Researcher: The target is a flavodoxin domain-containing protein from a Bacillota bacterium: MKTLVIFESKYGSTEKYATDIAKRVDGDLCPFKKVKWKNIHDYDIIVFGSYIRGGKIQKIDDFLQHWEEMKDKAVLLFATGMGMANKESRENLIQTNVLGDYHLRFYQFRGSFDFSKLNFMDRLMFAQSLKFMEAHPELAGGNPQDISWVKDNPIEVYDNEKVDRVVNVIQEIKLGEASK

The starting binder is a nanobody: EVQLQASGGGFVQPGGSLRLSCAASGYTFSGFAMGWFRQAPGKEREFVSAIKNDDGGSTYYADSVKGRFTISRDNSKNTVYLQMNSLRAEDTATYYCAPIPGSLSQLFDFGFLYWGQGTQVTVSS

How does it sit?

Modeller: All structures and binding effects here are computed predictions, not laboratory measurements. Numbering runs sequentially along each chain, without an antibody scheme. In CDR3, Leu107, Phe108 and Phe112 cover a largely hydrophobic target surface including Met82, Phe126, Phe132 and Met133. CDR1 meets target Gly54, and CDR2 meets target Glu138 and Leu139. Each step modifies the parent sequence, the best design so far.

Researcher: Would you expect L107N/F108R/F110L to help this binder engage the target?

Modeller: No, it should hinder engagement, so it is dropped. No reliable pose emerges. Placing polar and charged groups where binder Leu107 and Phe108 met target Phe126 is a plausible cause.

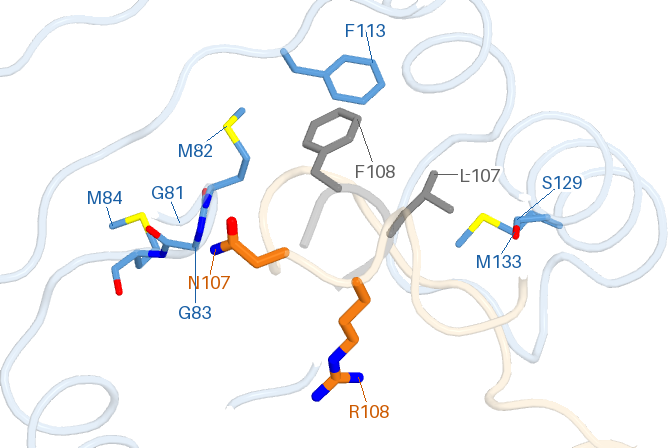
L107N/F108R overlaid on the parent pose near target Met82, Phe113 and Met133, with old side chains gray, new ones orange and target residues blue. In every panel, a dashed line is a polar contact in that particular model; the text goes by what most predictions agree on, which may be fewer bonds.

Researcher: True or false: with T28V/F108L/L113M, the binder no longer binds as well as the parent sequence.

Modeller: False; predicted binding improves, and all three carry forward. Binder Val28 loses threonine's side-chain hydrogen bond to target Gly54 but keeps the backbone one, adding packing against target Gly55, Lys56 and Thr96. Binder Leu108 retains target Met82 and Phe113 from phenylalanine's wider contacts, while binder Met113 only grazes target Met125, where leucine packed. No change can claim the credit alone.

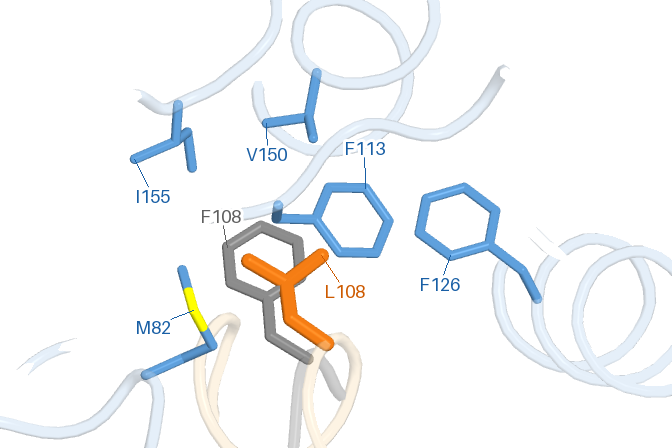
F108L among target Met82, Phe113, Phe126, Val150 and Ile155.

Researcher: Does G26D/A33N render the binder less effective?

Modeller: No, it is predicted to be more effective, and both are kept. Binder Asn33 hydrogen-bonds to the backbone of target Leu139, where alanine had no lasting contact. That may explain the gain, since position 26 merely loses a faint touch on target Lys56.

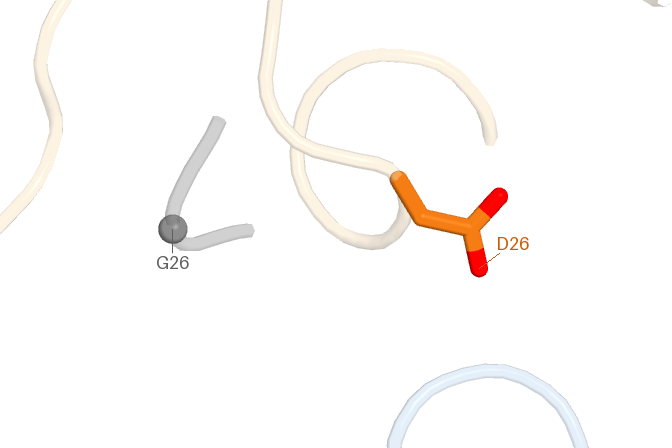
G26D, with the old binder overlaid on the new pose and no target residue close enough to draw.

Researcher: Would you expect Y27F to help?

Modeller: Yes, it should help, and it joins the parent sequence. Without its hydroxyl, the ring shifts from target Lys56 to Gly54. A less polar ring may lie better against glycine's exposed backbone.

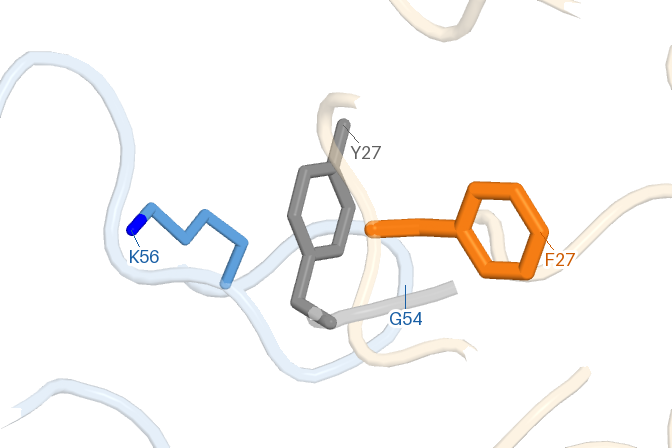
Y27F near target Gly54 and Lys56, with the old binder overlaid on the new pose.

Researcher: True or false: K52Y/F110V weakens binding.

Modeller: True, predicted binding is far weaker, so the parent sequence stays. Binder Tyr52 preserves lysine's contacts with target Glu138 and Leu139. Val110, however, loses phenylalanine's packing against target Tyr11, Tyr51 and Arg53, suggesting it is too short.

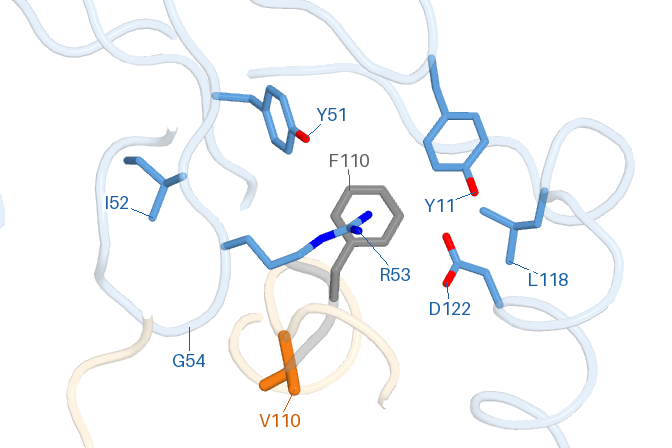
F110V near target Tyr11, Tyr51 and Arg53.

Researcher: Does D109G/F112G make the binder less effective?

Modeller: Yes, far less in the prediction. Binder Asp109 hydrogen-bonds to the backbone at target Gly54 and Met82, while Phe112 now rests against target Asp122, Met125 and Phe126. The glycines leave only glancing contacts and may also loosen CDR3.

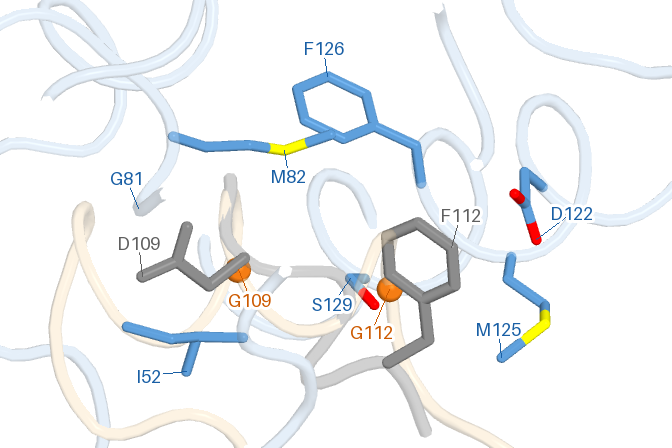
D109G/F112G near target Met82, Met125 and Phe126.

Researcher: Should P101L/D109K help engagement?

Modeller: No, it should hinder it greatly. In the parent sequence, Pro101 meets target Met133 and Asp109 accepts a hydrogen bond from target Met82. Lysine's side chain cannot accept that bond, though without a dependable pose this explanation is tentative.

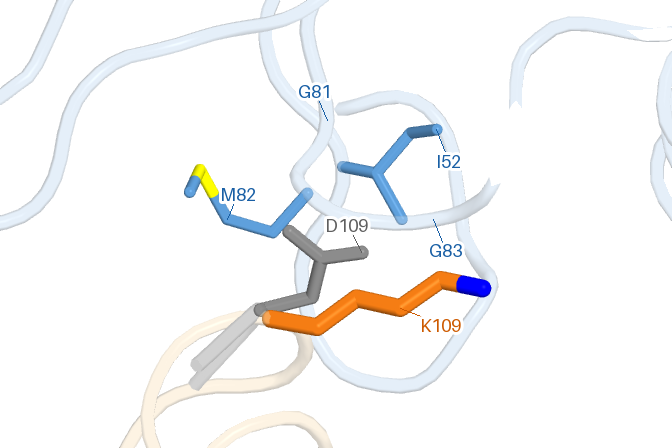
D109K overlaid on the parent pose near target Ile52, Gly81 and Met82.

Researcher: True or false: with L107F, the binder binds less well.

Modeller: True, far less well as modelled. Binder Leu107 fits among target Phe126, Leu130 and Met133. Phenylalanine trades Leu130 for target Ser129 and Ile147, and neighbouring binder Leu108 loses target Phe126. The ring probably crowds a site shaped for leucine.

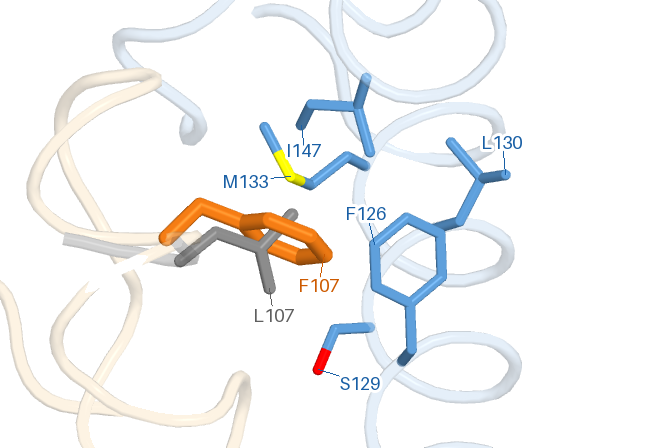
L107F among target Phe126, Leu130, Met133 and Ile147.

Researcher: Does G102L/Y114K render it less effective?

Modeller: Yes, predicted binding falls sharply. Binder Leu102 gains a backbone hydrogen bond to target Gly141, which glycine only brushed, and position 114 remains marginal. Binder Leu107 and Leu108 lose target Leu130 and Val150 respectively, but the direct contacts do not explain the fall.

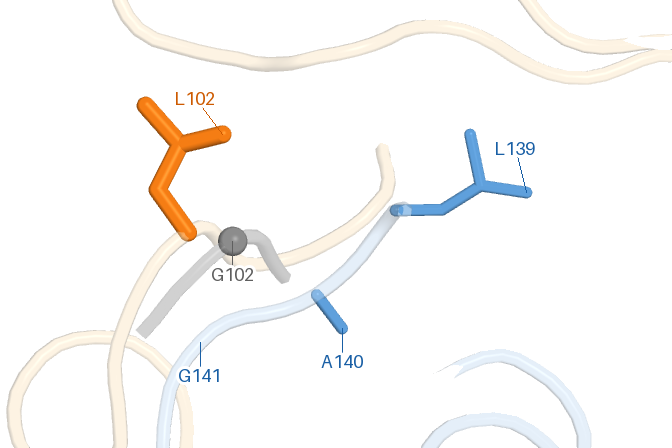
G102L beside target Leu139, Ala140 and Gly141.

Researcher: Would you expect P101L/G102Y/M113S to help?

Modeller: No, engagement should suffer badly, and the binder cannot be placed reliably. In the parent sequence, Met113 now lies against target Ser129 and Phe132. Serine offers less packing surface, and replacing the proline-glycine pair could reshape CDR3.

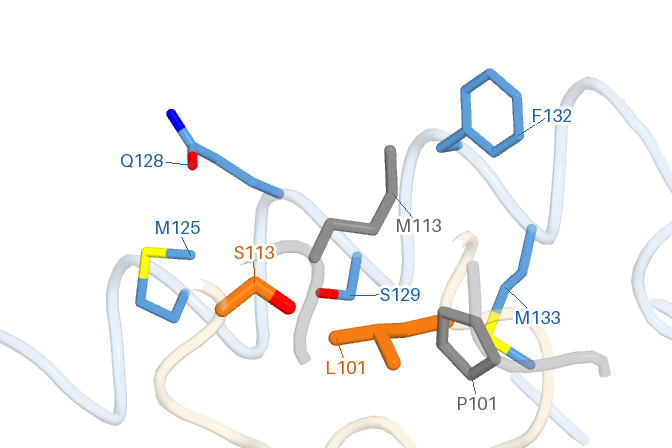
M113S/P101L overlaid on the parent pose near target Ser129, Phe132 and Met133.

Researcher: True or false: D26N/F32L/F110W binds less well than the parent sequence.

Modeller: True, by a wide predicted margin. Binder Trp110 leaves target Tyr11, Tyr51 and Arg53 for Gly54 and Gly55. Binder Asn26 gains a hydrogen bond to target Lys56, but Leu32 loses target Gly54, as do binder Phe27 and Val28. The larger ring may disturb CDR1.

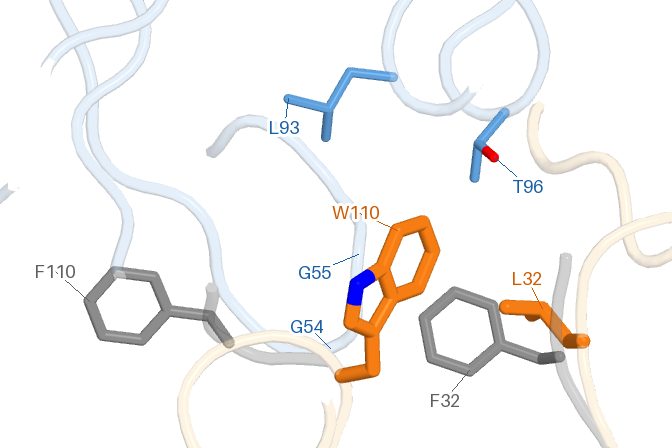
F110W/F32L near target Gly54 and Gly55, with the old binder overlaid on the new pose.

Researcher: Does F27I/D109N/M113V make it less effective?

Modeller: Yes, much less, by prediction. Binder Ile27 still meets target Gly54. Asn109 keeps the hydrogen bond to target Met82 but loses Ile52 and Gly54, while Val113 gives up target Ser129 and Phe132. Either CDR3 change could be responsible.

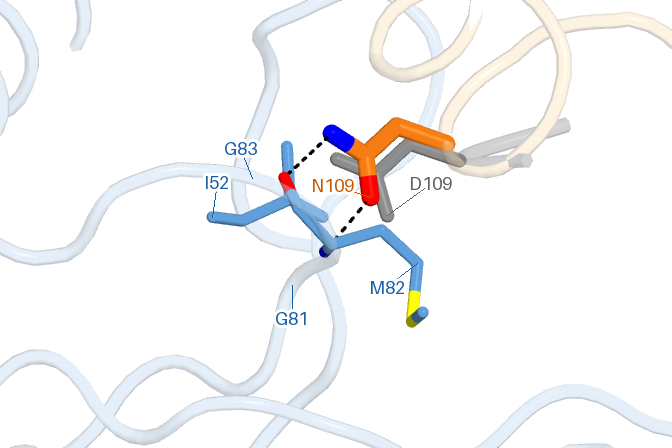
D109N beside target Ile52, Gly81 and Met82.

Researcher: Would N33I/F110Y/F112R help it engage?

Modeller: No, it should be a major hindrance. Binder Ile33 loses the hydrogen bond to target Leu139, and Tyr110 loses target Tyr11 and Tyr51. Arg112 abandons phenylalanine's helix packing and sits near target Arg53, where like charges probably repel.

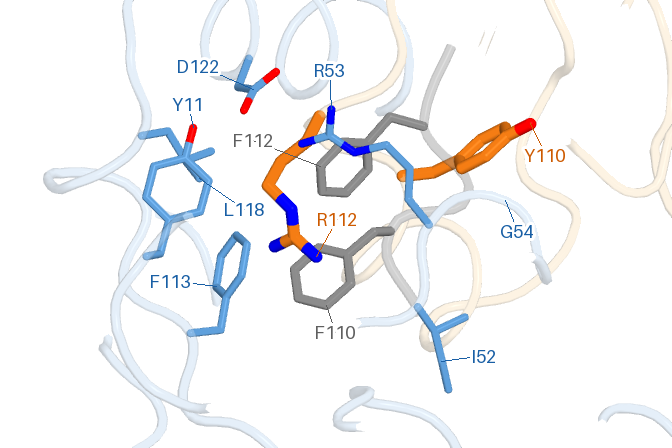
F112R/F110Y near target Tyr11, Arg53 and Asp122, with the old binder overlaid on the new pose.

Researcher: True or false: S105V/F112T weakens binding.

Modeller: True, the computed loss is large. Binder Val105 packs more closely against target Gly83 than serine did, but Thr112 only skims target Met125 and Phe126. Threonine seems too small to replace the ring.

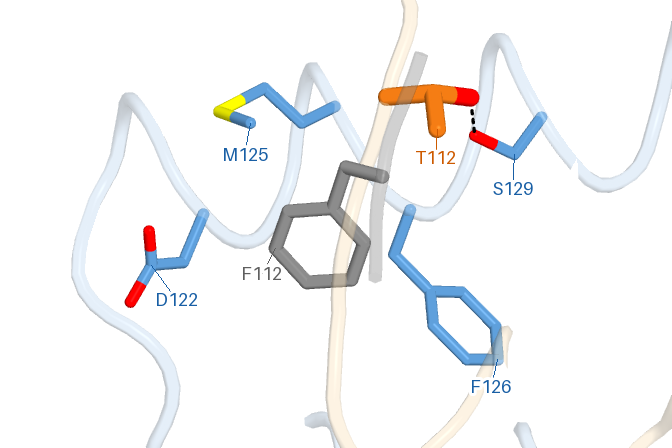
F112T beside target Asp122, Met125, Phe126 and Ser129.

Researcher: Does F32L/P101N/L108F render the binder less effective?

Modeller: Yes, far less as modelled, with no trustworthy pose. The replaced residues met target Gly54, Met133 and the Met82 patch respectively. The starting design accommodates Phe108, so the other changes or the combination may be responsible.

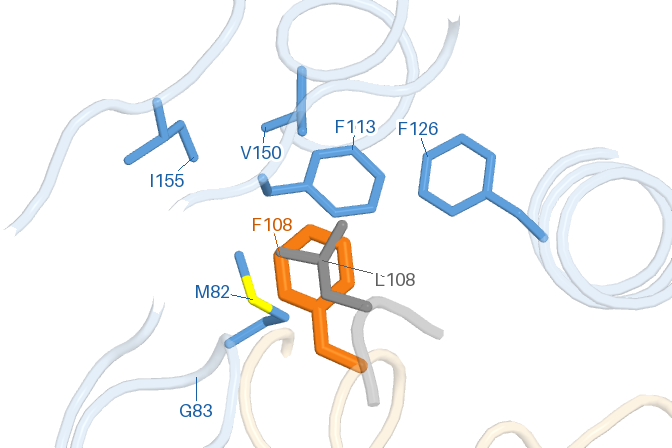
L108F near target Met82, Phe113, Phe126 and Val150.

Researcher: Would you expect L107Y to help?

Modeller: No, it should hinder engagement severely. Tyrosine hydrogen-bonds to the backbone of target Phe126 but loses leucine's contacts with target Leu130 and Met133. As with L107F, binder Leu108 loses target Phe126, again suggesting that a ring fits poorly.

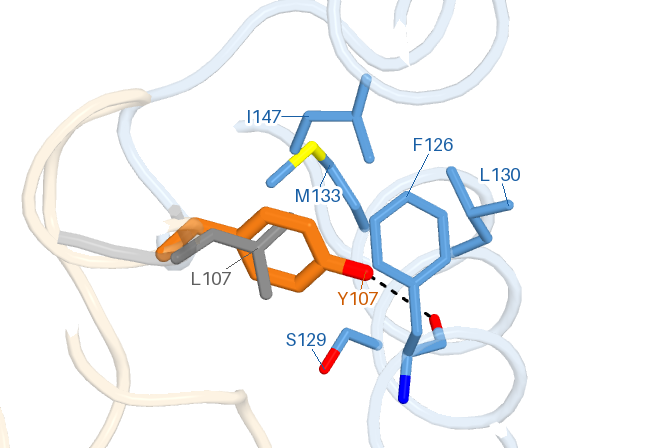
L107Y among target Phe126, Leu130, Met133 and Ile147.

Researcher: True or false: with F32L/N33L, it binds less well.

Modeller: True, predicted binding is much weaker. Binder Leu32 still reaches target Gly54, but Leu33 swaps the hydrogen bond to target Leu139 for packing, and binder Val28 loses its backbone bond to Gly54. Hydrophobic contact apparently cannot compensate.

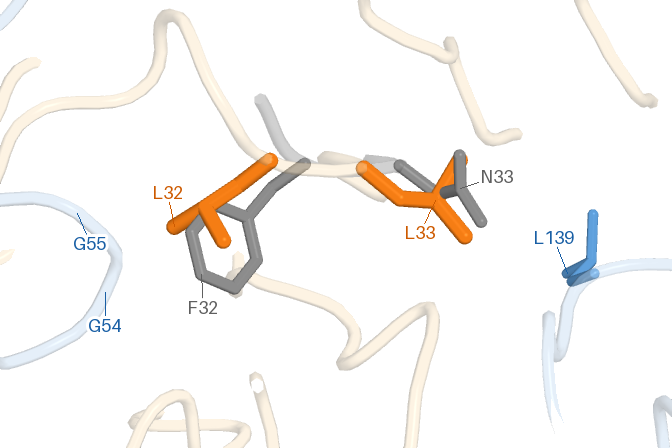
F32L/N33L near target Gly54, Gly55 and Leu139.

Researcher: Does F112G alone make it less effective?

Modeller: Yes, far less in the prediction. Glycine loses the ring's packing against target Asp122, Met125 and Phe126, and binder Leu107, Leu108 and Asp109 also shed contacts. This suggests Phe112 both covers the helix and braces CDR3.

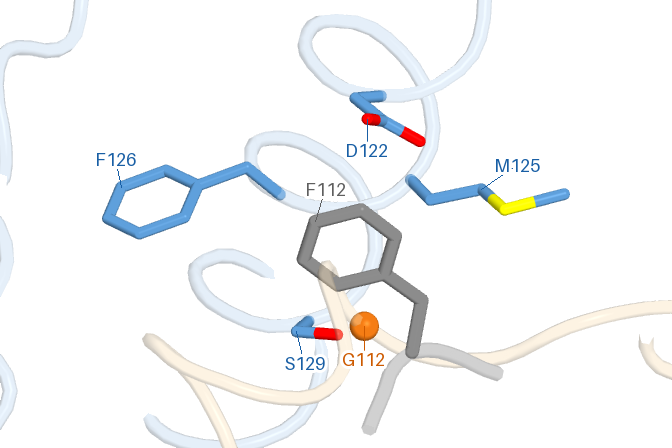
F112G beside target Asp122, Met125, Phe126 and Ser129.

Researcher: Which design is best overall?

Modeller: The one carrying G26D/Y27F/T28V/A33N/F108L/L113M, predicted to bind far better than the start, with a confidently modelled interface: EVQLQASGGGFVQPGGSLRLSCAASDFVFSGFNMGWFRQAPGKEREFVSAIKNDDGGSTYYADSVKGRFTISRDNSKNTVYLQMNSLRAEDTATYYCAPIPGSLSQLLDFGFMYWGQGTQVTVSS

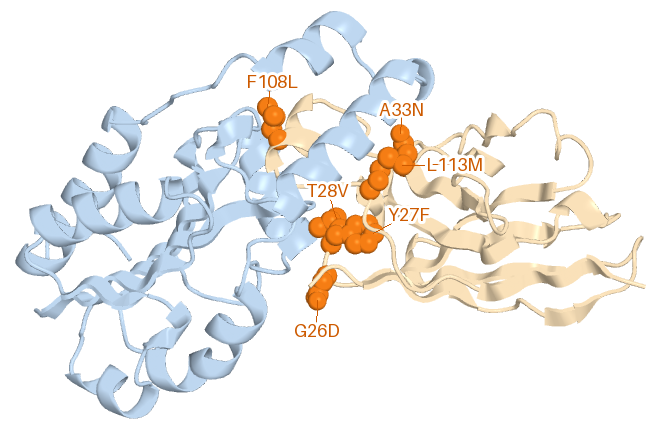
The final complex, with the target pale blue, the binder pale orange and side chains that differ from the start as orange spheres.

Researcher: What does this target want from a binder?

Modeller: The predictions favor closely fitted hydrophobic side chains in CDR3. Single changes give the clearest evidence: leucine at 107 among target Phe126, Leu130 and Met133, phenylalanine at 112 against target Met125 and Phe126, and, in CDR1, phenylalanine at 27 against target Gly54.

Combined changes suggest keeping binder Leu108 against target Met82, Phe110 against target Tyr11 and Tyr51, Pro101 against target Met133 and Met113 against target Phe132. They also favor hydrogen bonds to the target's backbone from binder Val28, Asn33 and Asp109.

The predictions disfavor aromatic rings at 107 and glycine at 112. Less directly, they warn against threonine or arginine at 112, hydrophobic replacements for Asn33, and replacing Pro101, Asp109 or Phe110. A new hydrogen bond appears not to repay the loss of well-fitted packing.